A loop cysteine, lying near a second cysteine and a histidine, is the landmark of this site on the target, the small CPxCG-related zinc finger protein.

Target sequence: MTCSACGSATISFAVPAKHRSDAPSGAAIASFCPHCLTLESAPTEDEVTTDKPDFTRVSDRFPTQPERAIPLALAIGLCSSLATNRAAIESLLEAVERAGADPLLVFDRLSADPSIEPAIDLERRRHQLEQLRD

Starting binder, a nanobody (VHH): QVQLQESGGGLVQAGGSLRLSCTTSGFIDKYAINSWFRQAPGEEREFVGAIFWRSGNTDYADSVKGRFTISRDNAKNTFYLQMNSLKTEDTAVYYCARAYEDENDDPEQVWGQGTQVTVSS

Computed backbone of the complex, before any changes:
Amino acid sequence: MTCSACGSATISFAVPAKHRSDAPSGAAIASFCPHCLTLESAPTEDEVTTDKPDFTRVSDRFPTQPERAIPLALAIGLCSSLATNRAAIESLLEAVERAGADPLLVFDRLSADPSIEPAIDLERRRHQLEQLRD
Amino acid sequence: QVQLQESGGGLVQAGGSLRLSCTTSGFIDKYAINSWFRQAPGEEREFVGAIFWRSGNTDYADSVKGRFTISRDNAKNTFYLQMNSLKTEDTAVYYCARAYEDENDDPEQVWGQGTQVTVSS
């Protein structure tokens, strides 16, 4: 599947049931762009290609374990509408932290990576999330 | 609200060149991604190339690399598709698109109405 914004090949992954409501349109399969970080729903016929999503395609500093990578990818995608999705994003970031990764550090590294050209201002979103956490 | 208008389509002989323009109205988000897509009759819409407004970097579909070039003019809120060495398989309706964040930080993607490019042999 290719990104509808920038045309890069995307990373398709199955959304675990516990995170399904956080997926675009509640879809069972999501598509994450490793170049512009856009998150989209994917057709259900892509289930065959979701056995082993390769998140190293985003960055060598992006988590590779699904328990970290999937909730982080969902949280990044939801940051495009932070005010609407604040509670979902916080819950997903907590899931990443419980799985052993530092999600805001990854935000910083992605924001500084010149090979990543986000469709959103990730640095501003990171700052906004930091302020809301007291 | 951002709106897009393509221009510059038409009929051209194989081997020829054509330059499409996409003029955007409204605020330019410096993180925006500006893209060209095309659709031939009976086929799905196909990515052609993109320019990242912040960096000026470009990406292209393999089928057009080396023949097509995307550029921008920030002063005119316009980006272009220069098409060289045109082939009959380049015949399609060409659409410009813009992925951006609006003033409420909501993601948007907007499309132009399309411009016909016909390459005759």

All structures and outcomes here are computed, and none has been confirmed by experiment. Residues are numbered sequentially along each chain, not by an antibody scheme. Each variant is built on and compared with the template, the best design so far.

What does p.Asp59Leu/p.Pro107Leu do, given that the binder's Asp59 in CDR2 grazes target Ser8 and His35, and its Pro107 in CDR3 rests on target Ser80?

Prediction: The variant ranks far better and becomes the template. Leu107 forms a backbone-to-backbone hydrogen bond with target Ser80 and packs against Ala119 and Ile120 too, while Leu59 stays peripheral. Leucine supplies the backbone NH that proline lacks, a likely explanation, although neither edit is tested alone.

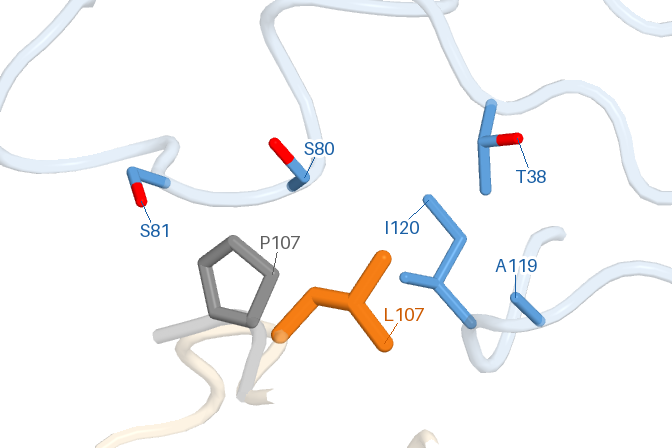
The p.Pro107Leu edit near target Ser80, Ala119 and Ile120, with the old side chain gray, the new one orange and target residues blue. In every panel, a dashed line is a polar contact in that particular model; some don't hold up in repeat predictions, and the text doesn't count them.

How does p.Asp102Asn/p.Asn104Asp fare, at CDR3 positions with no stable target contact?

Prediction: It ranks better, and both edits are kept. Neither new residue settles against the target, so the contacts do not explain the gain.

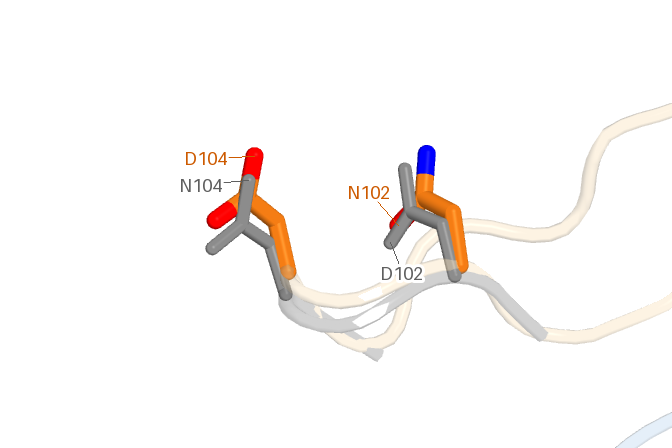
The p.Asp102Asn/p.Asn104Asp edits, with no target residue close enough to draw.

In CDR2, Asn57 hydrogen-bonds to target Glu117, and Leu59 brushes target Cys6, Ser8 and His35. What follows from p.Asn57Asp/p.Leu59Tyr?

Prediction: The pair is expected to hurt badly and is dropped. Tyr59 hydrogen-bonds to target His35, but Asp57 puts a negative charge beside target Glu117, and that repulsion probably dominates.

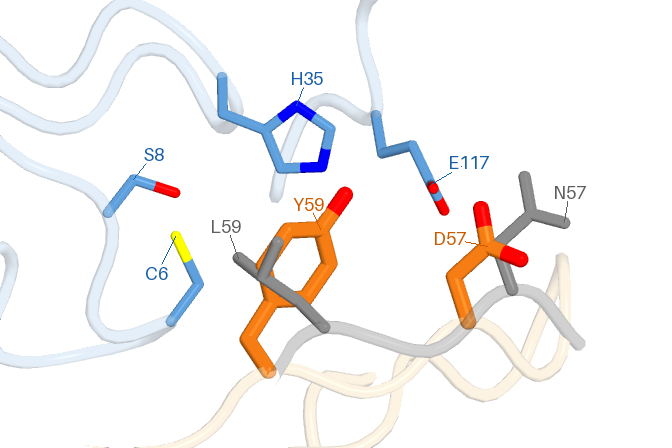
The p.Asn57Asp/p.Leu59Tyr edits beside target His35 and Glu117.

What about p.Gln109Leu, replacing a CDR3 glutamine that hydrogen-bonds to the backbone of target Ser4?

Prediction: It is predicted to be neutral, so the template stands. Leu109 only skims that serine, while binder Ser35 gains a hydrogen bond to the backbone of target Ala5, perhaps compensating.

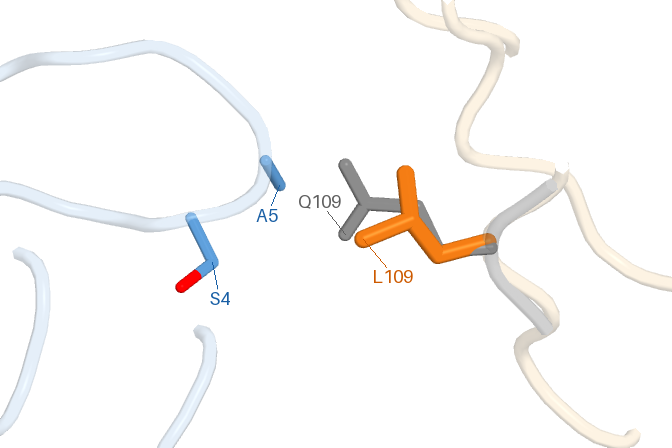
The p.Gln109Leu edit near target Ser4 and Ala5.

Tyr31 in CDR1 lies against target Ile120 and Asp121, hydrogen-bonding to the latter, and Asp105 in CDR3 engages target Arg124 and Arg125. How does p.Tyr31Asn/p.Asp105Glu compare?

Prediction: It ranks about the same and is not adopted. Asn31 makes only glancing contact, whereas the longer Glu105 holds both arginines and adds a hydrogen bond to target Gln128. Loss and gain may cancel.

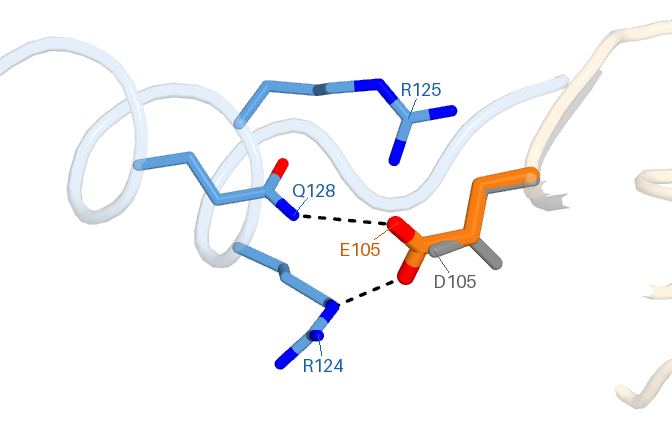
The p.Asp105Glu edit with target Arg124, Arg125 and Gln128.

Ile33 in CDR1 nestles among target Ala5, Cys6, Cys36 and Ala119, and Ala50 in CDR2 just reaches that Cys6. What does p.Ile33Arg/p.Ala50Val do?

Prediction: It is predicted to diminish binding sharply and is discarded. Val50 packs against target Cys6, but Arg33 makes only loose contacts. A long, charged side chain probably suits this largely nonpolar patch poorly.

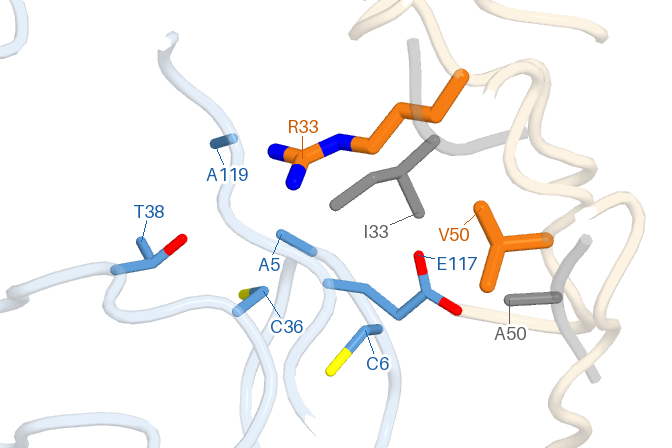
The p.Ile33Arg/p.Ala50Val edits among target Ala5, Cys6, Cys36 and Ala119.

In CDR3, Asp106 leans on target Ser81, and Leu107 on target Ser80, Ala119 and Ile120. What is the effect of p.Asp106Glu/p.Leu107Tyr?

Prediction: The variant ranks worse and is set aside. Glu106 adds a hydrogen bond to target Ser81, and Tyr107 keeps leucine's contacts while reaching target Thr38. These added contacts leave the decline unexplained.

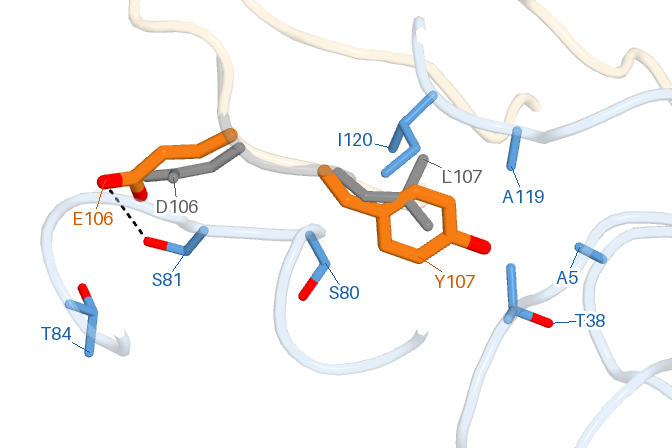
The p.Asp106Glu/p.Leu107Tyr edits near target Thr38, Ser80, Ser81 and Ile120.

How does p.Ile33Val/p.Leu59Ile fare, where binder Ile33 covers the target's cysteine patch and binder Leu59 skirts its edge?

Prediction: It ranks far worse, leaving the template unchanged. Val33 still meets target Cys6 and Ala119 but loses Ala5 and Cys36, while Ile59 rests on target His35. Valine, one carbon smaller, may underfill the patch, though the other edit could contribute.

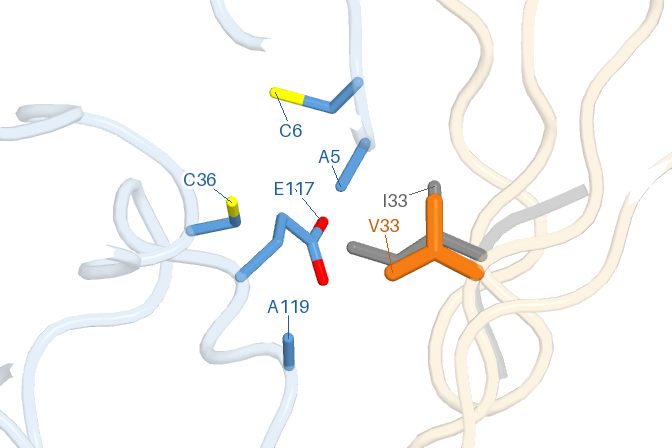
The p.Ile33Val edit among target Ala5, Cys6, Cys36 and Ala119.

Glu101 in CDR3 contacts target Ile120, hydrogen-bonds to the Asp121 backbone and forms a salt bridge with Arg125. What if it changes along with Ile33 on the cysteine patch, in p.Ile33Glu/p.Glu101Leu?

Prediction: The pair is predicted to be strongly deleterious and is rejected. No reliable arrangement of the complex emerges, so new contacts cannot be read. Burying a carboxylate at 33 and removing polar bonds at 101 are both plausible costs.

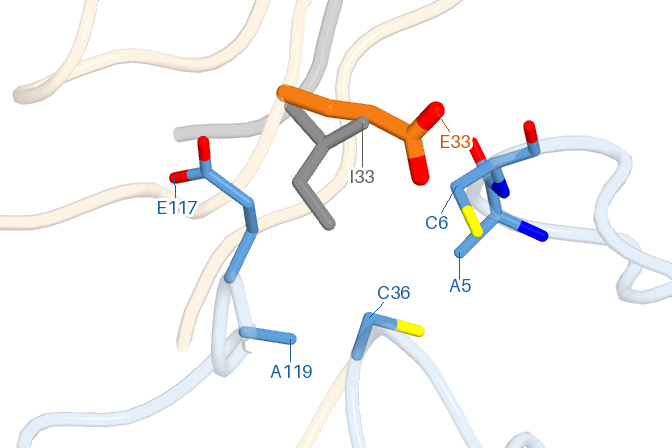
The p.Ile33Glu edit, overlaid on the template's pose, near target Ala5, Cys6, Cys36 and Ala119.

What does p.Asn57Ile do at the CDR2 asparagine that hydrogen-bonds to target Glu117?

Prediction: It is expected to hurt, so Asn57 stays. Ile57 hardly reaches the glutamate, and its side chain cannot donate a hydrogen bond. Like the aspartate variant, this suggests a preference for a neutral donor.

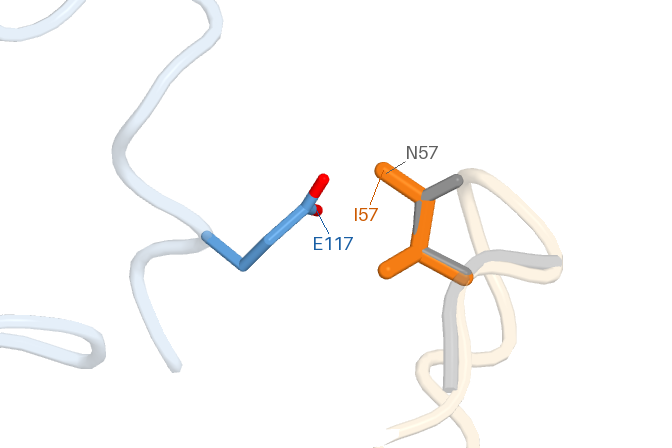
The p.Asn57Ile edit beside target Glu117.

Binder Glu101 meets target Ile120, the Asp121 backbone and, through a salt bridge, Arg125. What happens with p.Glu101Gln?

Prediction: The edit is predicted to boost binding and joins the template. Gln101 keeps the packing and backbone bond and now hydrogen-bonds to target Arg125, which gains a salt bridge with binder Asp105. The amide may relieve crowding of negative charges in this acidic loop.

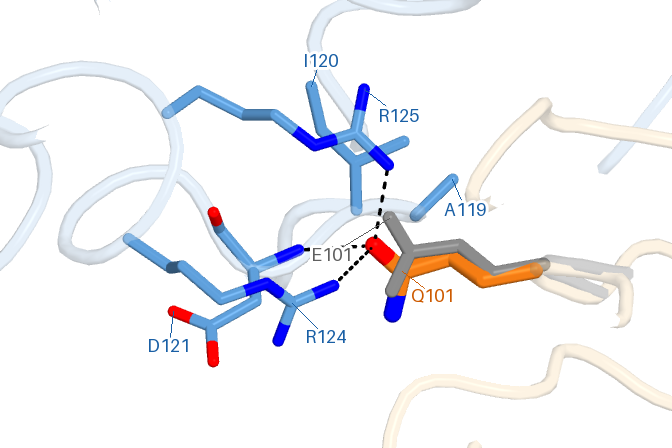
The p.Glu101Gln edit with target Ile120, Asp121 and Arg125.

Binder Gln101 touches target Ile120, Asp121 and Arg125, while binder Asp105 pairs with target Arg124 and Arg125. How does p.Gln101Glu/p.Asp105Gly compare?

Prediction: It ranks far worse and is dropped. Glu101 recovers its salt bridge but slips off target Ile120, and Gly105 retains only a backbone hydrogen bond to target Arg125. Losing the aspartate's salt bridges probably compounds the cost of restoring glutamate.

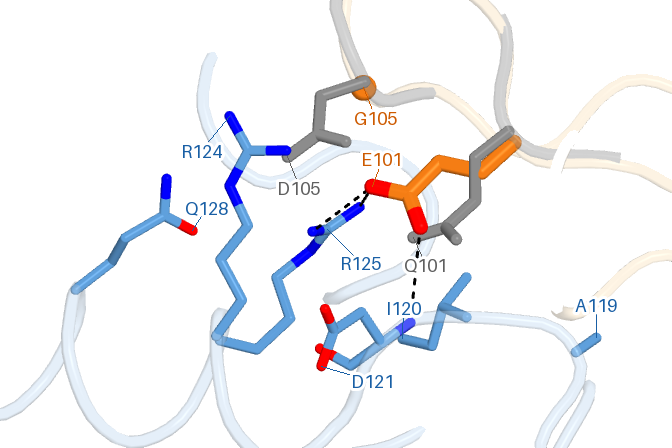
The p.Gln101Glu/p.Asp105Gly edits near target Asp121, Arg124 and Arg125.

What about p.Gln101Glu/p.Gln109Arg, which replaces the same Gln101 and the glutamine bonded to the backbone of target Ser4?

Prediction: This is expected to hurt greatly, and the template holds. Arg109 keeps that bond and packs against target Ala5. Glu101 pairs with target Arg124 and Arg125, while binder Asp105 loses its bridge to the latter. The acids may compete, but the contacts do not clearly explain so large a drop.

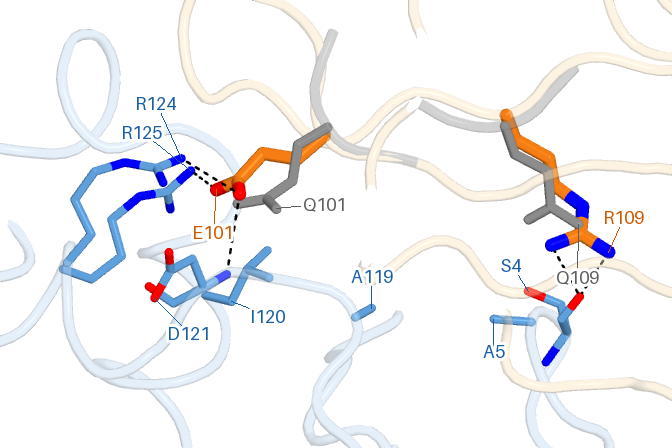
The p.Gln101Glu/p.Gln109Arg edits with target Ser4, Ala5, Arg124 and Arg125.

In CDR2, Phe52 lies across target Cys6, His35 and Glu117, and Ser55 hydrogen-bonds to that glutamate. What follows from p.Phe52Ser/p.Ser55Asp?

Prediction: The pair is predicted to be highly deleterious and is not kept. Ser52 hydrogen-bonds to target Glu117, but the ring's packing is gone and Asp55 brings a like charge near the glutamate. Both changes probably contribute.

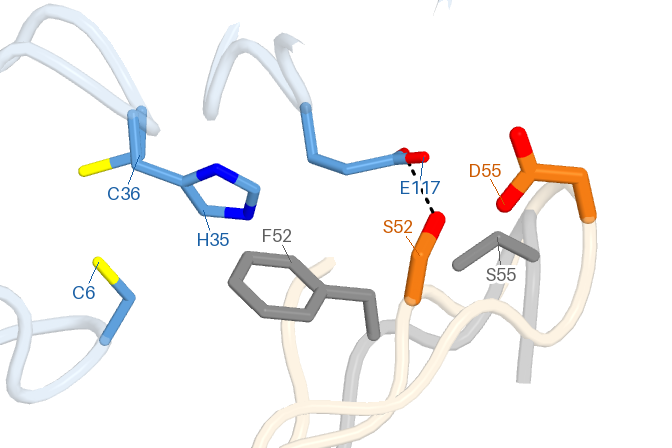
The p.Phe52Ser/p.Ser55Asp edits beside target Cys6, His35 and Glu117.

How does p.Phe52His/p.Gln101His fare, altering the binder's ring over target Cys6, His35 and Glu117 and its amide bonded to target Asp121 and Arg125?

Prediction: It ranks far worse and is discarded. His52 packs only against target Glu117, and His101 rests on target Ile120 and Asp121 without glutamine's hydrogen bonds. Histidine seems to imitate neither residue well, though the effects cannot be separated.

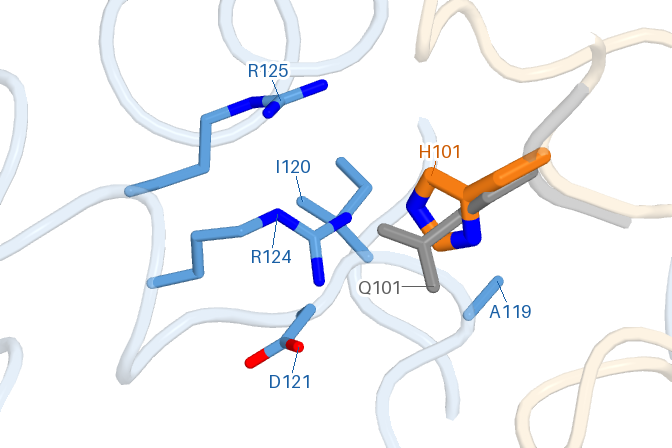
The p.Gln101His edit near target Ile120, Asp121 and Arg125.

What does p.Asp106Leu do where the CDR3 aspartate sits against target Ser81?

Prediction: It is predicted to diminish binding, so Asp106 remains. Leu106 still meets the serine, while framework Phe37 loses contact with target Ser4. Since the glutamate-containing variant also declined, a short polar residue may fit best here.

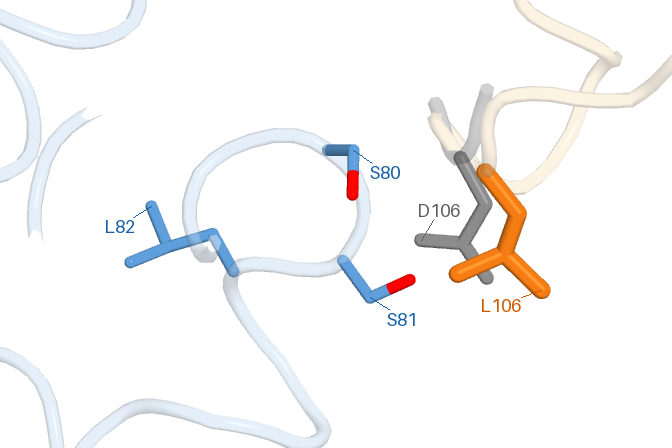
The p.Asp106Leu edit beside target Ser80, Ser81 and Leu82.

Binder Tyr31 covers target Ile120 and Asp121, and Ala99 in CDR3 lightly touches target Ala5. What is the effect of p.Tyr31His/p.Ala99Phe?

Prediction: The variant ranks worse and is not adopted. His31 keeps tyrosine's partners and Phe99 presses on target Ala5, but the binder loses its Phe37 contact with target Ser4 and its Gln101 bond to target Arg125. The added bulk may displace neighboring contacts.

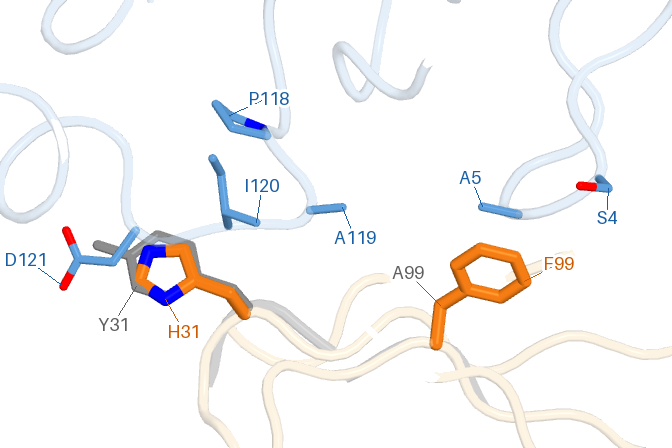
The p.Tyr31His/p.Ala99Phe edits near target Ala5, Ile120 and Asp121.

The best design overall carries p.Asp59Leu/p.Glu101Gln/p.Asp102Asn/p.Asn104Asp/p.Pro107Leu. It ranks far better than the start, and its interface is predicted with confidence.

Final sequence: QVQLQESGGGLVQAGGSLRLSCTTSGFIDKYAINSWFRQAPGEEREFVGAIFWRSGNTLYADSVKGRFTISRDNAKNTFYLQMNSLKTEDTAVYYCARAYQNEDDDLEQVWGQGTQVTVSS

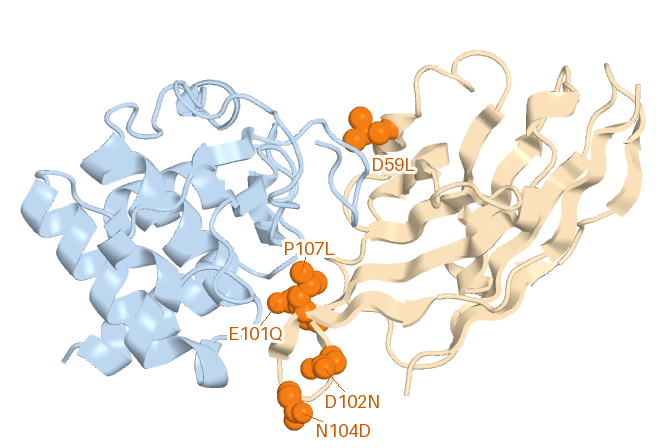
The final complex, with the target pale blue, the binder pale orange and side chains that differ from the start as orange spheres.

What does this target want from a binder? The predictions favor closely fitted nonpolar side chains: Ile33 on the target's cysteine patch, Phe52 across target Cys6 and His35, and Leu107 against target Ala119 and Ile120, its backbone bonded to target Ser80. These positions were only edited in pairs, so their individual importance is inferred.

Around them, the predictions favor neutral donors, Ser55 and Asn57, facing target Glu117, and the amide of Gln101 with an acid at 105 facing the target's arginines. Aspartate is preferred at binder position 106, while 31 and 109 tolerate some change. The predictions argue against charge or a smaller side chain at 33, acids near target Glu117, loss of the phenyl ring at 52, and extra bulk at 99 or 107, even when it adds contacts.